# Substitutions in an antibody Fv modelled against a Glomeraceae BTB domain protein

The starting design was a 229-residue antibody Fv, made of heavy and light variable domains, set against a BTB domain-containing protein from Glomeraceae. All structures and binding effects came from evaluating computer-built interfaces, and none was measured.

Target sequence: MSYKFDSEVLKALEKLLKTETNYDVIIQVGKESDTKEFYAHSGFLCCRSNYFNSIISANDTIKIDGKYIIDMPNITPQAFDVIITYFYTGHINMINKTGAEILNMMIAFDELKLNQLIKLAEDYLIEHLIYENYV

Starting design: VH: QVQLQQPGAELVKPGASVKLSCKASGYTFTYLYIHWVKQRPGRGLEWIGRIDWKKGYTKYNEKFKSKATLTVDKPSSTAYMQLSSLTSEDSAVYYCARTIISPHQSLDYWGQGTTLTVSS VL: QAVVTQESALTTSPGETVTLTCRSSTGAVADGHGANWVQEKPDHLFTGLIGGTSHRVPGVPARFSGSLIGDKAALTITGAQTEDEAIYFCALRDDTHWVFGGGTKLTVL

In silico complex, binder last:
Amino acid sequence: MSYKFDSEVLKALEKLLKTETNYDVIIQVGKESDTKEFYAHSGFLCCRSNYFNSIISANDTIKIDGKYIIDMPNITPQAFDVIITYFYTGHINMINKTGAEILNMMIAFDELKLNQLIKLAEDYLIEHLIYENYV
Amino acid sequence: QVQLQQPGAELVKPGASVKLSCKASGYTFTYLYIHWVKQRPGRGLEWIGRIDWKKGYTKYNEKFKSKATLTVDKPSSTAYMQLSSLTSEDSAVYYCARTIISPHQSLDYWGQGTTLTVSS
Amino acid sequence: QAVVTQESALTTSPGETVTLTCRSSTGAVADGHGANWVQEKPDHLFTGLIGGTSHRVPGVPARFSGSLIGDKAALTITGAQTEDEAIYFCALRDDTHWVFGGGTKLTVL
Repeated sequence: MSYKFDSEVLKALEKLLKTETNYDVIIQVGKESDTKEFYAHSGFLCCRSNYFNSIISANDTIKIDGKYIIDMPNITPQAFDVIITYFYTGHINMINKTGAEILNMMIAFDELKLNQLIKLAEDYLIEHLIYENYV
Repeated sequence: QVQLQQPGAELVKPGASVKLSCKASGYTFTYLYIHWVKQRPGRGLEWIGRIDWKKGYTKYNEKFKSKATLTVDKPSSTAYMQLSSLTSEDSAVYYCARTIISPHQSLDYWGQGTTLTVSS
Repeated sequence: QAVVTQESALTTSPGETVTLTCRSSTGAVADGHGANWVQEKPDHLFTGLIGGTSHRVPGVPARFSGSLIGDKAALTITGAQTEDEAIYFCALRDDTHWVFGGGTKLTVL
């Protein structure tokens, strides 16, 4: 007999992200006065992202005070928040986003090589433009 | 051991500018912010702004955005705050303090403050 | 525009437990980024005590602890000592902007 507790695992991962405990990765996202720090877990990022796995596993990667430091100046904090939430929970929210917000998300998806999410964002934009203009 | 060293006092005339220094010592490379705080008698503490030690990125309290300019000189391990167009309202003790960049940022180490007197 | 409110003065005796509080005009402290507690002693000697509401700065005596009580942040000194006579400031931040309270003068008699 086998038992599945998938929802408990997802809730634990969401809690890990929200509480920012036991982190070993600091990601500074954005530039100048529009920056935000994200606190993440290297083993989990490497499992969820080939992009982060490449950075973290490189032979010349340097830890500072036991932390990986990653800069992502070309991505907005709001767009990255969507991506890191997706990594930890598998959920992505497109509802009530402006076209500009979705374009910023697509830029971030492209930088992180998340091609399936680019397609999702494109399909969402096309569907909403078609309905708005068809009437 | 971490220390933030500030000059004890500065005397300046109204309308002038001053550049207050905060020399850091006793630490290795760390991902941190330097904060600046104003203290006037009976007015408590006011946060002026902070600067990212590595990148030089700044955030300011809106009240001080046209008054203060924060910089870092890494070779001398010194943070600076320039205050412009000085008035008697700028007479205060000014502290630098640091936070290590983390989710629970704490203002763990403070300089002993510089007493700025703007004398007419 | 947030206002951070602290008791203006409290008196305690050596060995007693005393709790200082800190509240925000804009909502519960738990909804923000946590509270900082800082001690000021004579000659402008400032020392960080607590960050992130409950995380003691290394080297700070264990009698100092931080917590949440209802909508407020709290600094508790368990077994106050005469050297704890000082002004205690609370600081709250929304993201990057920090707001200090007016400070609590603690007298230990």

Residues are numbered sequentially along each chain, without an antibody numbering scheme. Those marked heavy or light belong to the binder.

The Fv sat across the target's strands and neighbouring loops, mainly through its heavy chain. In CDR-H1, heavy F29 and Y31 covered target I26, I64 and I69, while heavy Y33 hydrogen-bonded to target E37. In CDR-H2, heavy D52 and K55 bonded to target Q28, heavy K55 paired with target D71, and heavy Y57 lay along target K31, E32 and T35. In CDR-H3, heavy I101 rested on target E37, the heavy S102 backbone bonded to target Y39, and heavy P103 nestled against target E20, Y23 and Y39.

## The heavy-chain loops and the target strands

Heavy S102->G raised computed binding. The backbone at this CDR-H3 position kept its hydrogen bond to target Y39 and added one to E37. Heavy I101 also reached target I26, and heavy Q105 bonded to target E37. Removing the side chain probably let the loop settle closer to the strand. This mutant became the running best.

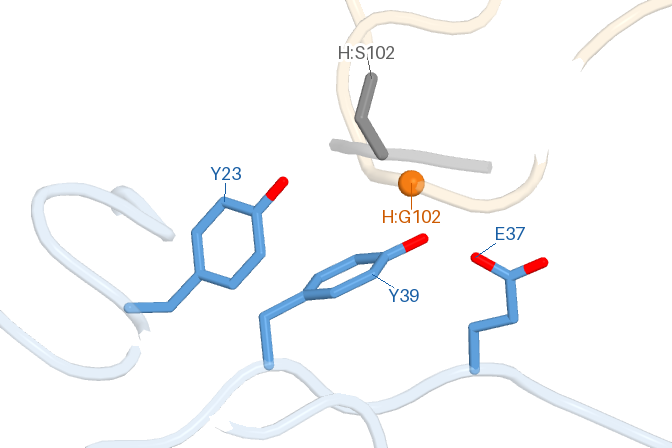
Heavy S102->G near target Y23, E37 and Y39, with the old side chain gray, the new one orange and target residues blue. The close-ups each come from a single predicted structure, whose polar contacts are dashed; only those that persist from model to model count as bonds in the text.

With heavy K54->R, computed binding stayed about level. The CDR-H2 lysine had no lasting contact, whereas arginine formed a salt bridge with target D71. However, heavy G102 and Q105 lost their bonds to target E37, which may have offset the gain. The substitution was not kept.

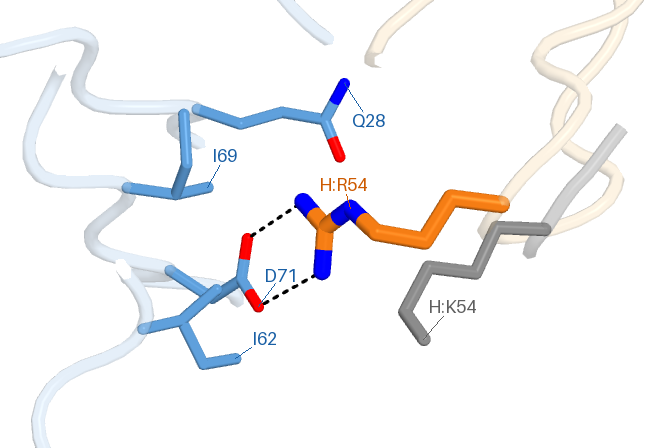
Heavy K54->R near target Q28, I62, I69 and D71.

Combining heavy Y33->G, heavy R50->K and light H33->F sent computed binding sharply down, and the mutant could not be placed reliably on the target. Heavy Y33 had both packed against and bonded to target E37, while the other two residues had only grazed target T35 and E20. Losing the tyrosine was the likeliest cause, though it was not tested alone.

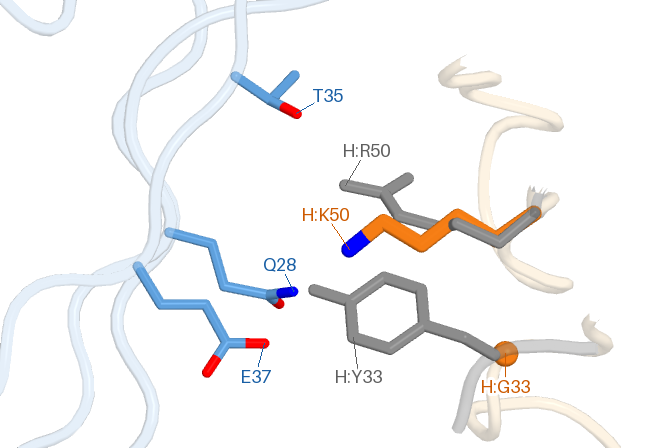
Heavy Y33->G and R50->K, laid onto the earlier design's pose, near target Q28, T35 and E37.

Computed binding fell steeply with heavy F29->W, D52->E and Y57->F. The larger tryptophan lay against target D65 instead of I64, trading a hydrophobic partner for a charged one. Heavy E52 only brushed target Q28, as aspartate had, and heavy F57 kept the tyrosine's packing. Heavy I101 and G102 lost their contacts with target I26 and E37, respectively, but no single substitution could be blamed.

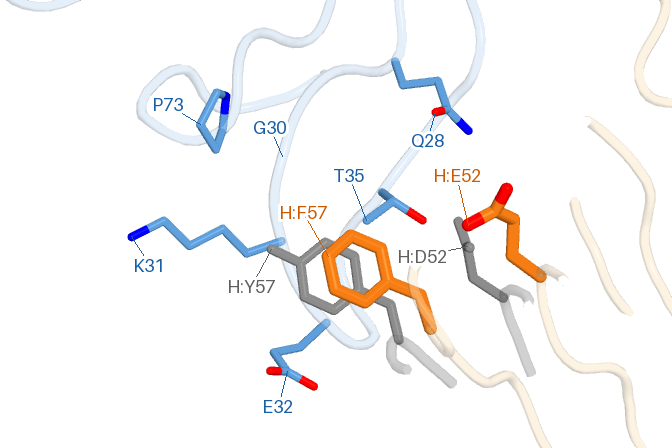
Heavy Y57->F and D52->E near target Q28, K31, E32 and T35.

Heavy L32->D left computed binding essentially unchanged. Neither side chain at this CDR-H1 position engaged the target steadily. Heavy F29 let go of target I64 and light D95 of target K36, without evident cost. The running best retained leucine.

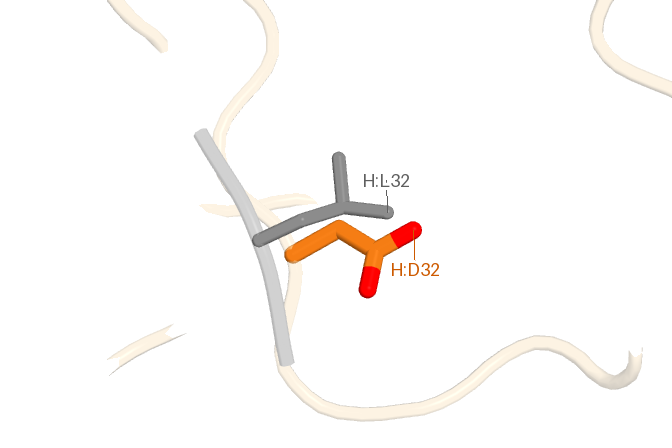
Heavy L32->D, with no target residue close enough to be drawn.

## CDR-L1 and CDR-H3

Computed binding went up with light H33->K. Histidine had made only glancing contact with target E20, but the longer, positively charged lysine formed a salt bridge with it. Heavy I101 also gained packing against target I69. Charge pairing at this acidic loop residue plausibly explained the improvement, and the mutant became the running best.

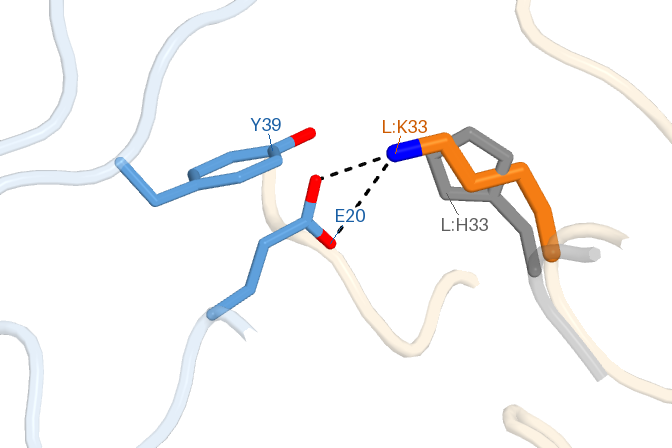
Light H33->K near target E20 and Y39.

Together, heavy L32->D, K54->R and G102->T lowered computed binding. Heavy D32 remained away from the target, and heavy R54 again paired with target D71. Heavy T102 kept the backbone bond to target Y39 but lost the one to E37, and heavy I101 came off target I26 and I69. The first two substitutions had been neutral singly, so suspicion fell on the threonine.

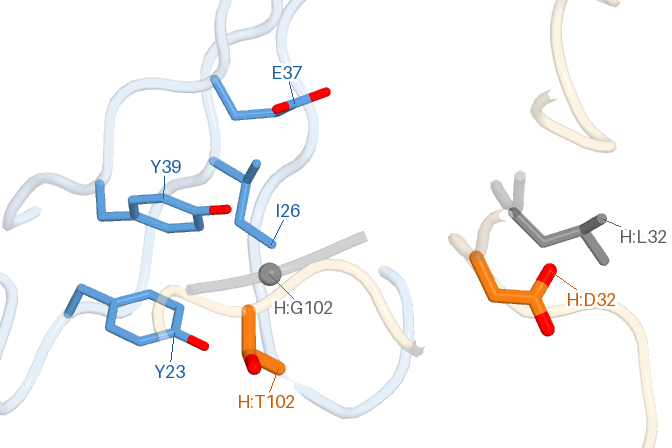
Heavy G102->T and L32->D, with target Y23, I26, E37 and Y39.

Heavy G102->T alone also brought computed binding down. The same backbone bond and heavy I101 contacts disappeared, despite new CDR-H2 bonds to target Q28 and S33. Glycine had now outperformed both serine and threonine, suggesting that a side chain here hindered the loop's fit.

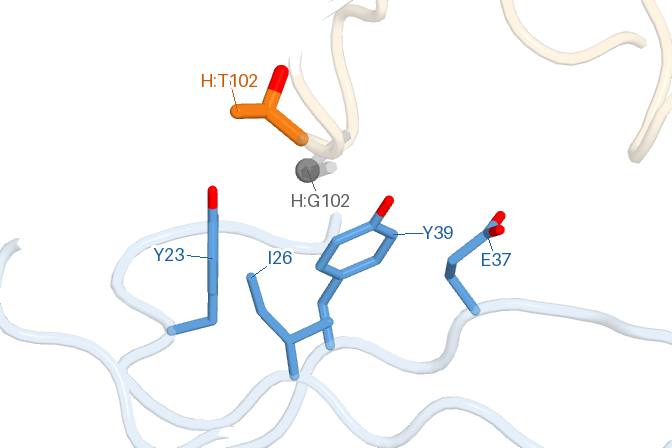
Heavy G102->T near target Y23, I26, E37 and Y39.

Heavy I100->V made no appreciable difference to computed binding. Neither residue had a steady target partner, and trimming one methyl group altered no other contact. Isoleucine was retained.

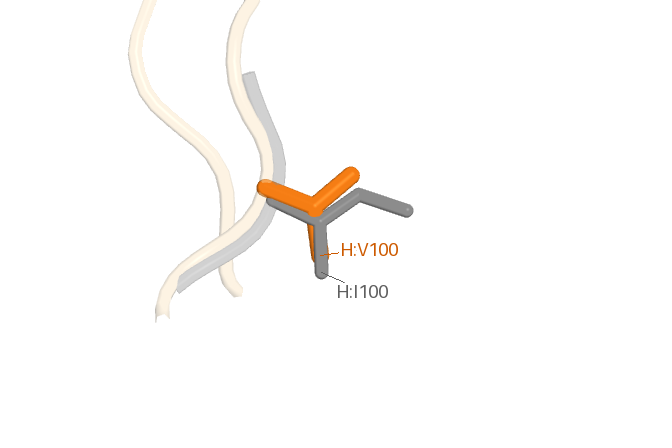
Heavy I100->V, with no target residue close enough to be drawn.

## CDR-L3

Computed binding went down with light D94->H. Neither residue held a contact with the target, but neighbouring light D95 lost its packing and salt bridge with target K36. The aspartate may have helped to position the loop. That bridge had also vanished harmlessly with heavy L32->D, however, so the contacts did not fully explain the decline.

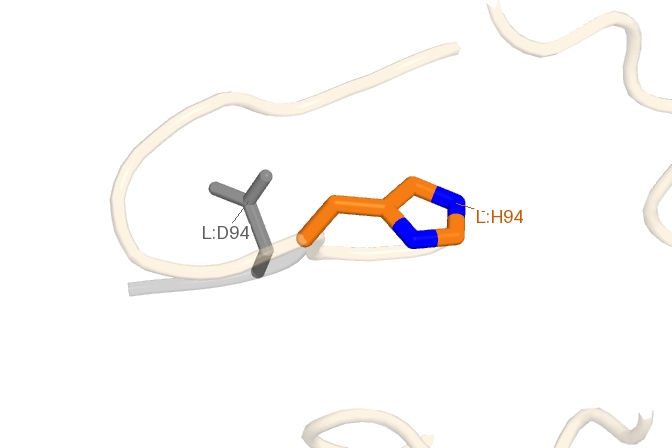
Light D94->H, with no target residue close enough to be drawn.

Light D95->W caused a large drop in computed binding. Tryptophan still lay against target K36 but could not pair with its charge. Heavy Y31 also lost target I62, and heavy I101 lost target I26 and I69, suggesting that the bulky ring disturbed how the whole Fv sat.

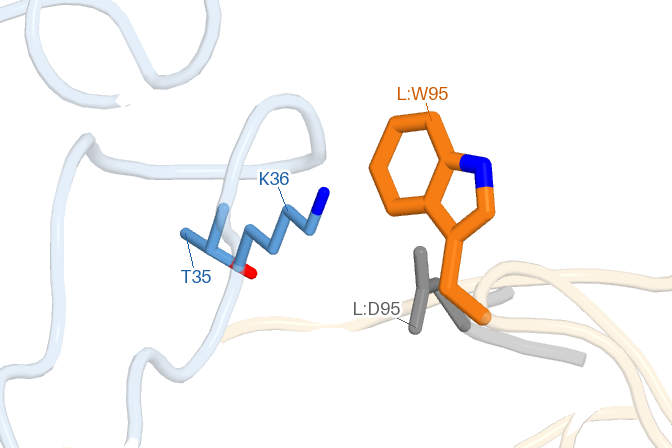
Light D95->W near target T35 and K36.

## CDR-H2 and the surrounding contacts

Heavy Y57->H drove computed binding far down, leaving no dependable docked arrangement. The tyrosine ring had spanned target K31, E32 and T35. The smaller, more polar imidazole was probably a poor cover for the aliphatic parts of those residues.

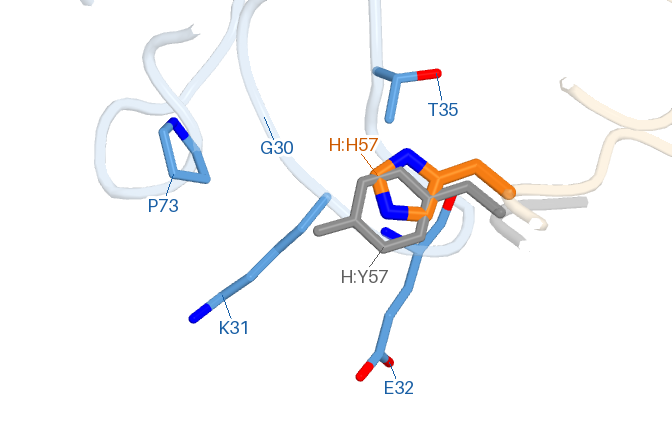
Heavy Y57->H near target K31, E32 and T35.

With heavy Y31->I, K54->R and Y57->F, computed binding went up. Heavy I31 gave up target I62 but kept I64 and I69. Heavy R54 paired with target D71 and also bonded to Q28, as its broad guanidinium group allowed. Heavy F57 preserved the ring packing, while heavy T58 gained bonds to target E32 and heavy D52 to Q28. Heavy I101 lost target I26 and I69.

The arginine had been neutral alone and the phenylalanine had appeared in a much poorer mutant, so the gain could be credited only to the set. All three were carried into the running best.

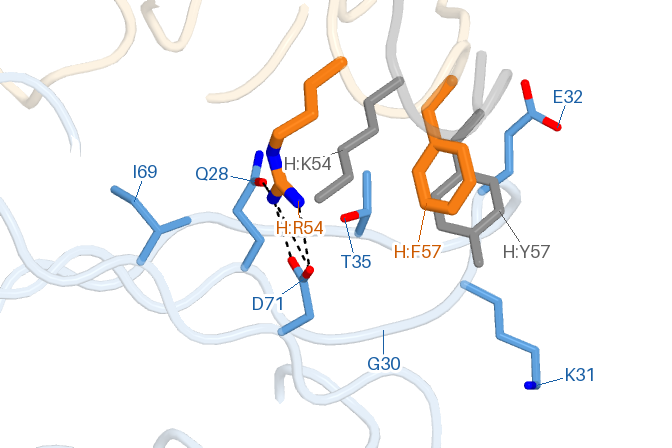
Heavy Y57->F and K54->R near target Q28, K31, E32, T35 and D71.

Heavy I101->D cut computed binding severely, and the model found no convincing placement. Isoleucine had packed against target E37. Aspartate removed that nonpolar surface and would have put a negative charge beside the glutamate, making repulsion a likely cause.

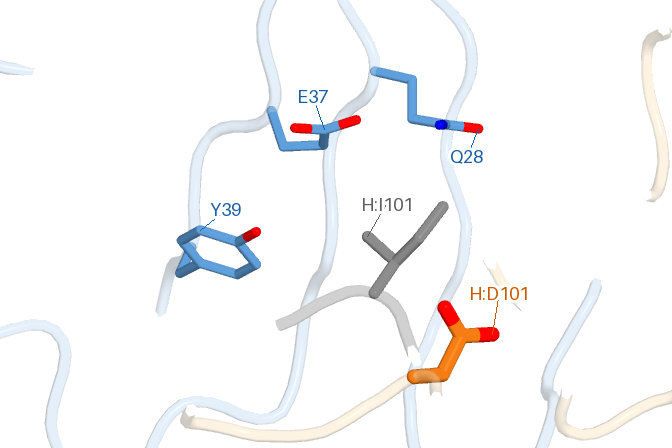
Heavy I101->D, laid onto the earlier design's pose, near target Q28, E37 and Y39.

Computed binding declined with heavy F29->L, I31->V and F57->H. Heavy L29 only skimmed target I64, as phenylalanine by then did, and heavy V31 still met target I64 and I69. Heavy H57 kept target E32 but lost K31 and T35. This agreed with the earlier histidine result, although the other substitutions may have contributed.

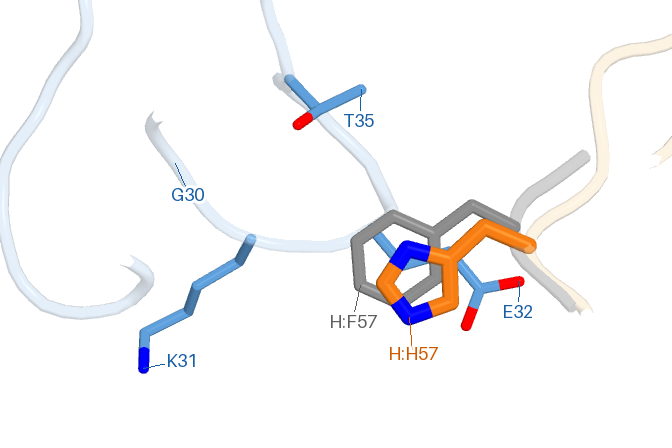
Heavy F57->H near target G30, K31, E32 and T35.

Heavy R54->A, heavy G102->T and light T96->P together took computed binding a long way down. Alanine gave up both target Q28 and D71, while heavy T102 kept the backbone bond to target Y39. Light position 96 had no steady contact in either form, but light D95 now lay close to the like-charged target E37. Proline may have reshaped CDR-L3, though its effect was not separated from the others.

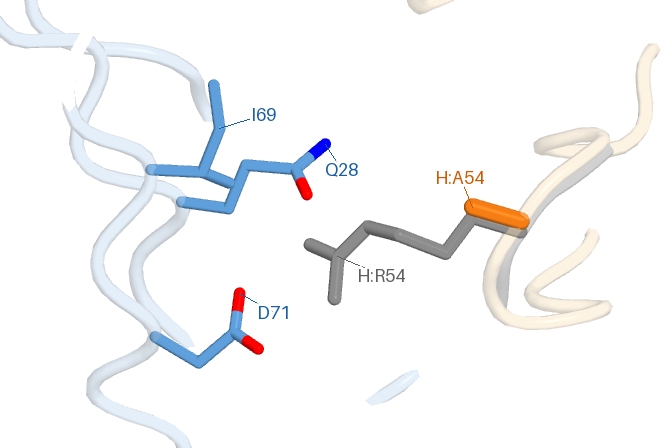
Heavy R54->A near target Q28, I69 and D71.

Computed binding also went down with heavy R54->A, F57->Y and G102->T. The arginine's contacts were again lost, although heavy K55 picked up target Q28. Heavy Y57 packed as phenylalanine had and heavy T102 still bonded to target Y39, but heavy T58 lost its bonds to target E32. Since the threonine at heavy 102 had been unfavourable alone, the cost of the other two substitutions remained uncertain.

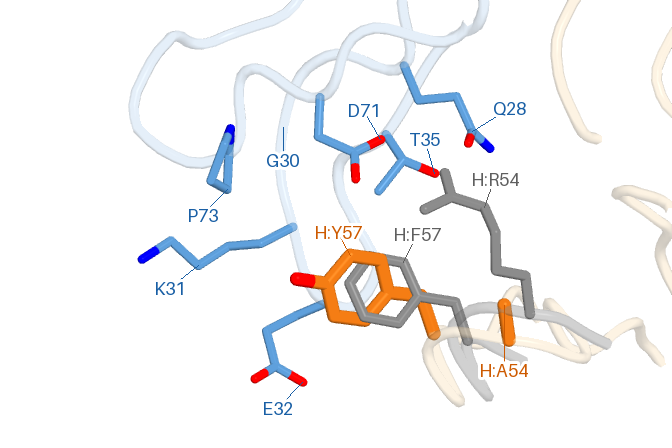
Heavy F57->Y and R54->A near target Q28, K31, E32, T35 and D71.

## The resulting interface

The best design overall carried heavy Y31->I, K54->R, Y57->F and S102->G, together with light H33->K. Its computed binding was far above that of the starting design, and its interface was modelled with confidence.

Final design: VH: QVQLQQPGAELVKPGASVKLSCKASGYTFTILYIHWVKQRPGRGLEWIGRIDWRKGFTKYNEKFKSKATLTVDKPSSTAYMQLSSLTSEDSAVYYCARTIIGPHQSLDYWGQGTTLTVSS VL: QAVVTQESALTTSPGETVTLTCRSSTGAVADGKGANWVQEKPDHLFTGLIGGTSHRVPGVPARFSGSLIGDKAALTITGAQTEDEAIYFCALRDDTHWVFGGGTKLTVL

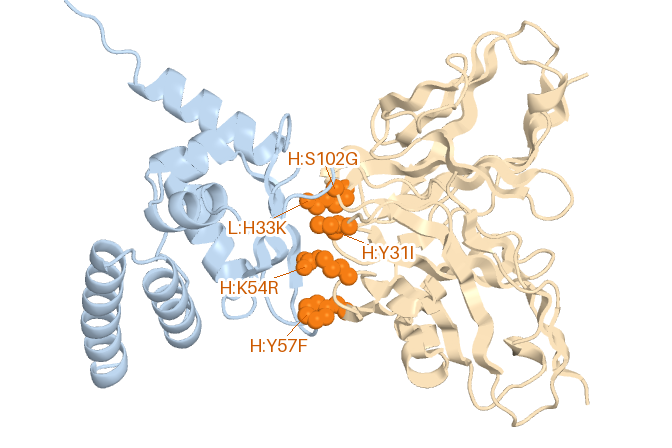
The final complex, with the target pale blue, the binder pale orange and side chains differing from the start as orange spheres.

The predictions favoured a binder that combined nonpolar packing with matched charges. They favoured a six-membered aromatic ring at heavy 57 over target K31, E32 and T35, and a hydrophobic residue at heavy 31 over target I64 and I69. Around target E37 and Y39, the best design held tyrosine at heavy 33, isoleucine at 101, glycine at 102 and the untested proline at 103.

Its polar contacts came from heavy R54 and K55 at target D71, heavy D52 and R54 at target Q28, heavy T58 and K59 at target E32 and S33, and light D95 at target K36. Lysine was also favoured at light 33, although its bridge to target E20 was not among the final model's main contacts.

The predictions disfavoured an acid at heavy 101, histidine at heavy 57, serine or threonine at heavy 102, histidine at light 94 and tryptophan at light 95. Stripping the side chain from heavy 33 or 54 also looked unfavourable, but was tested only in combination.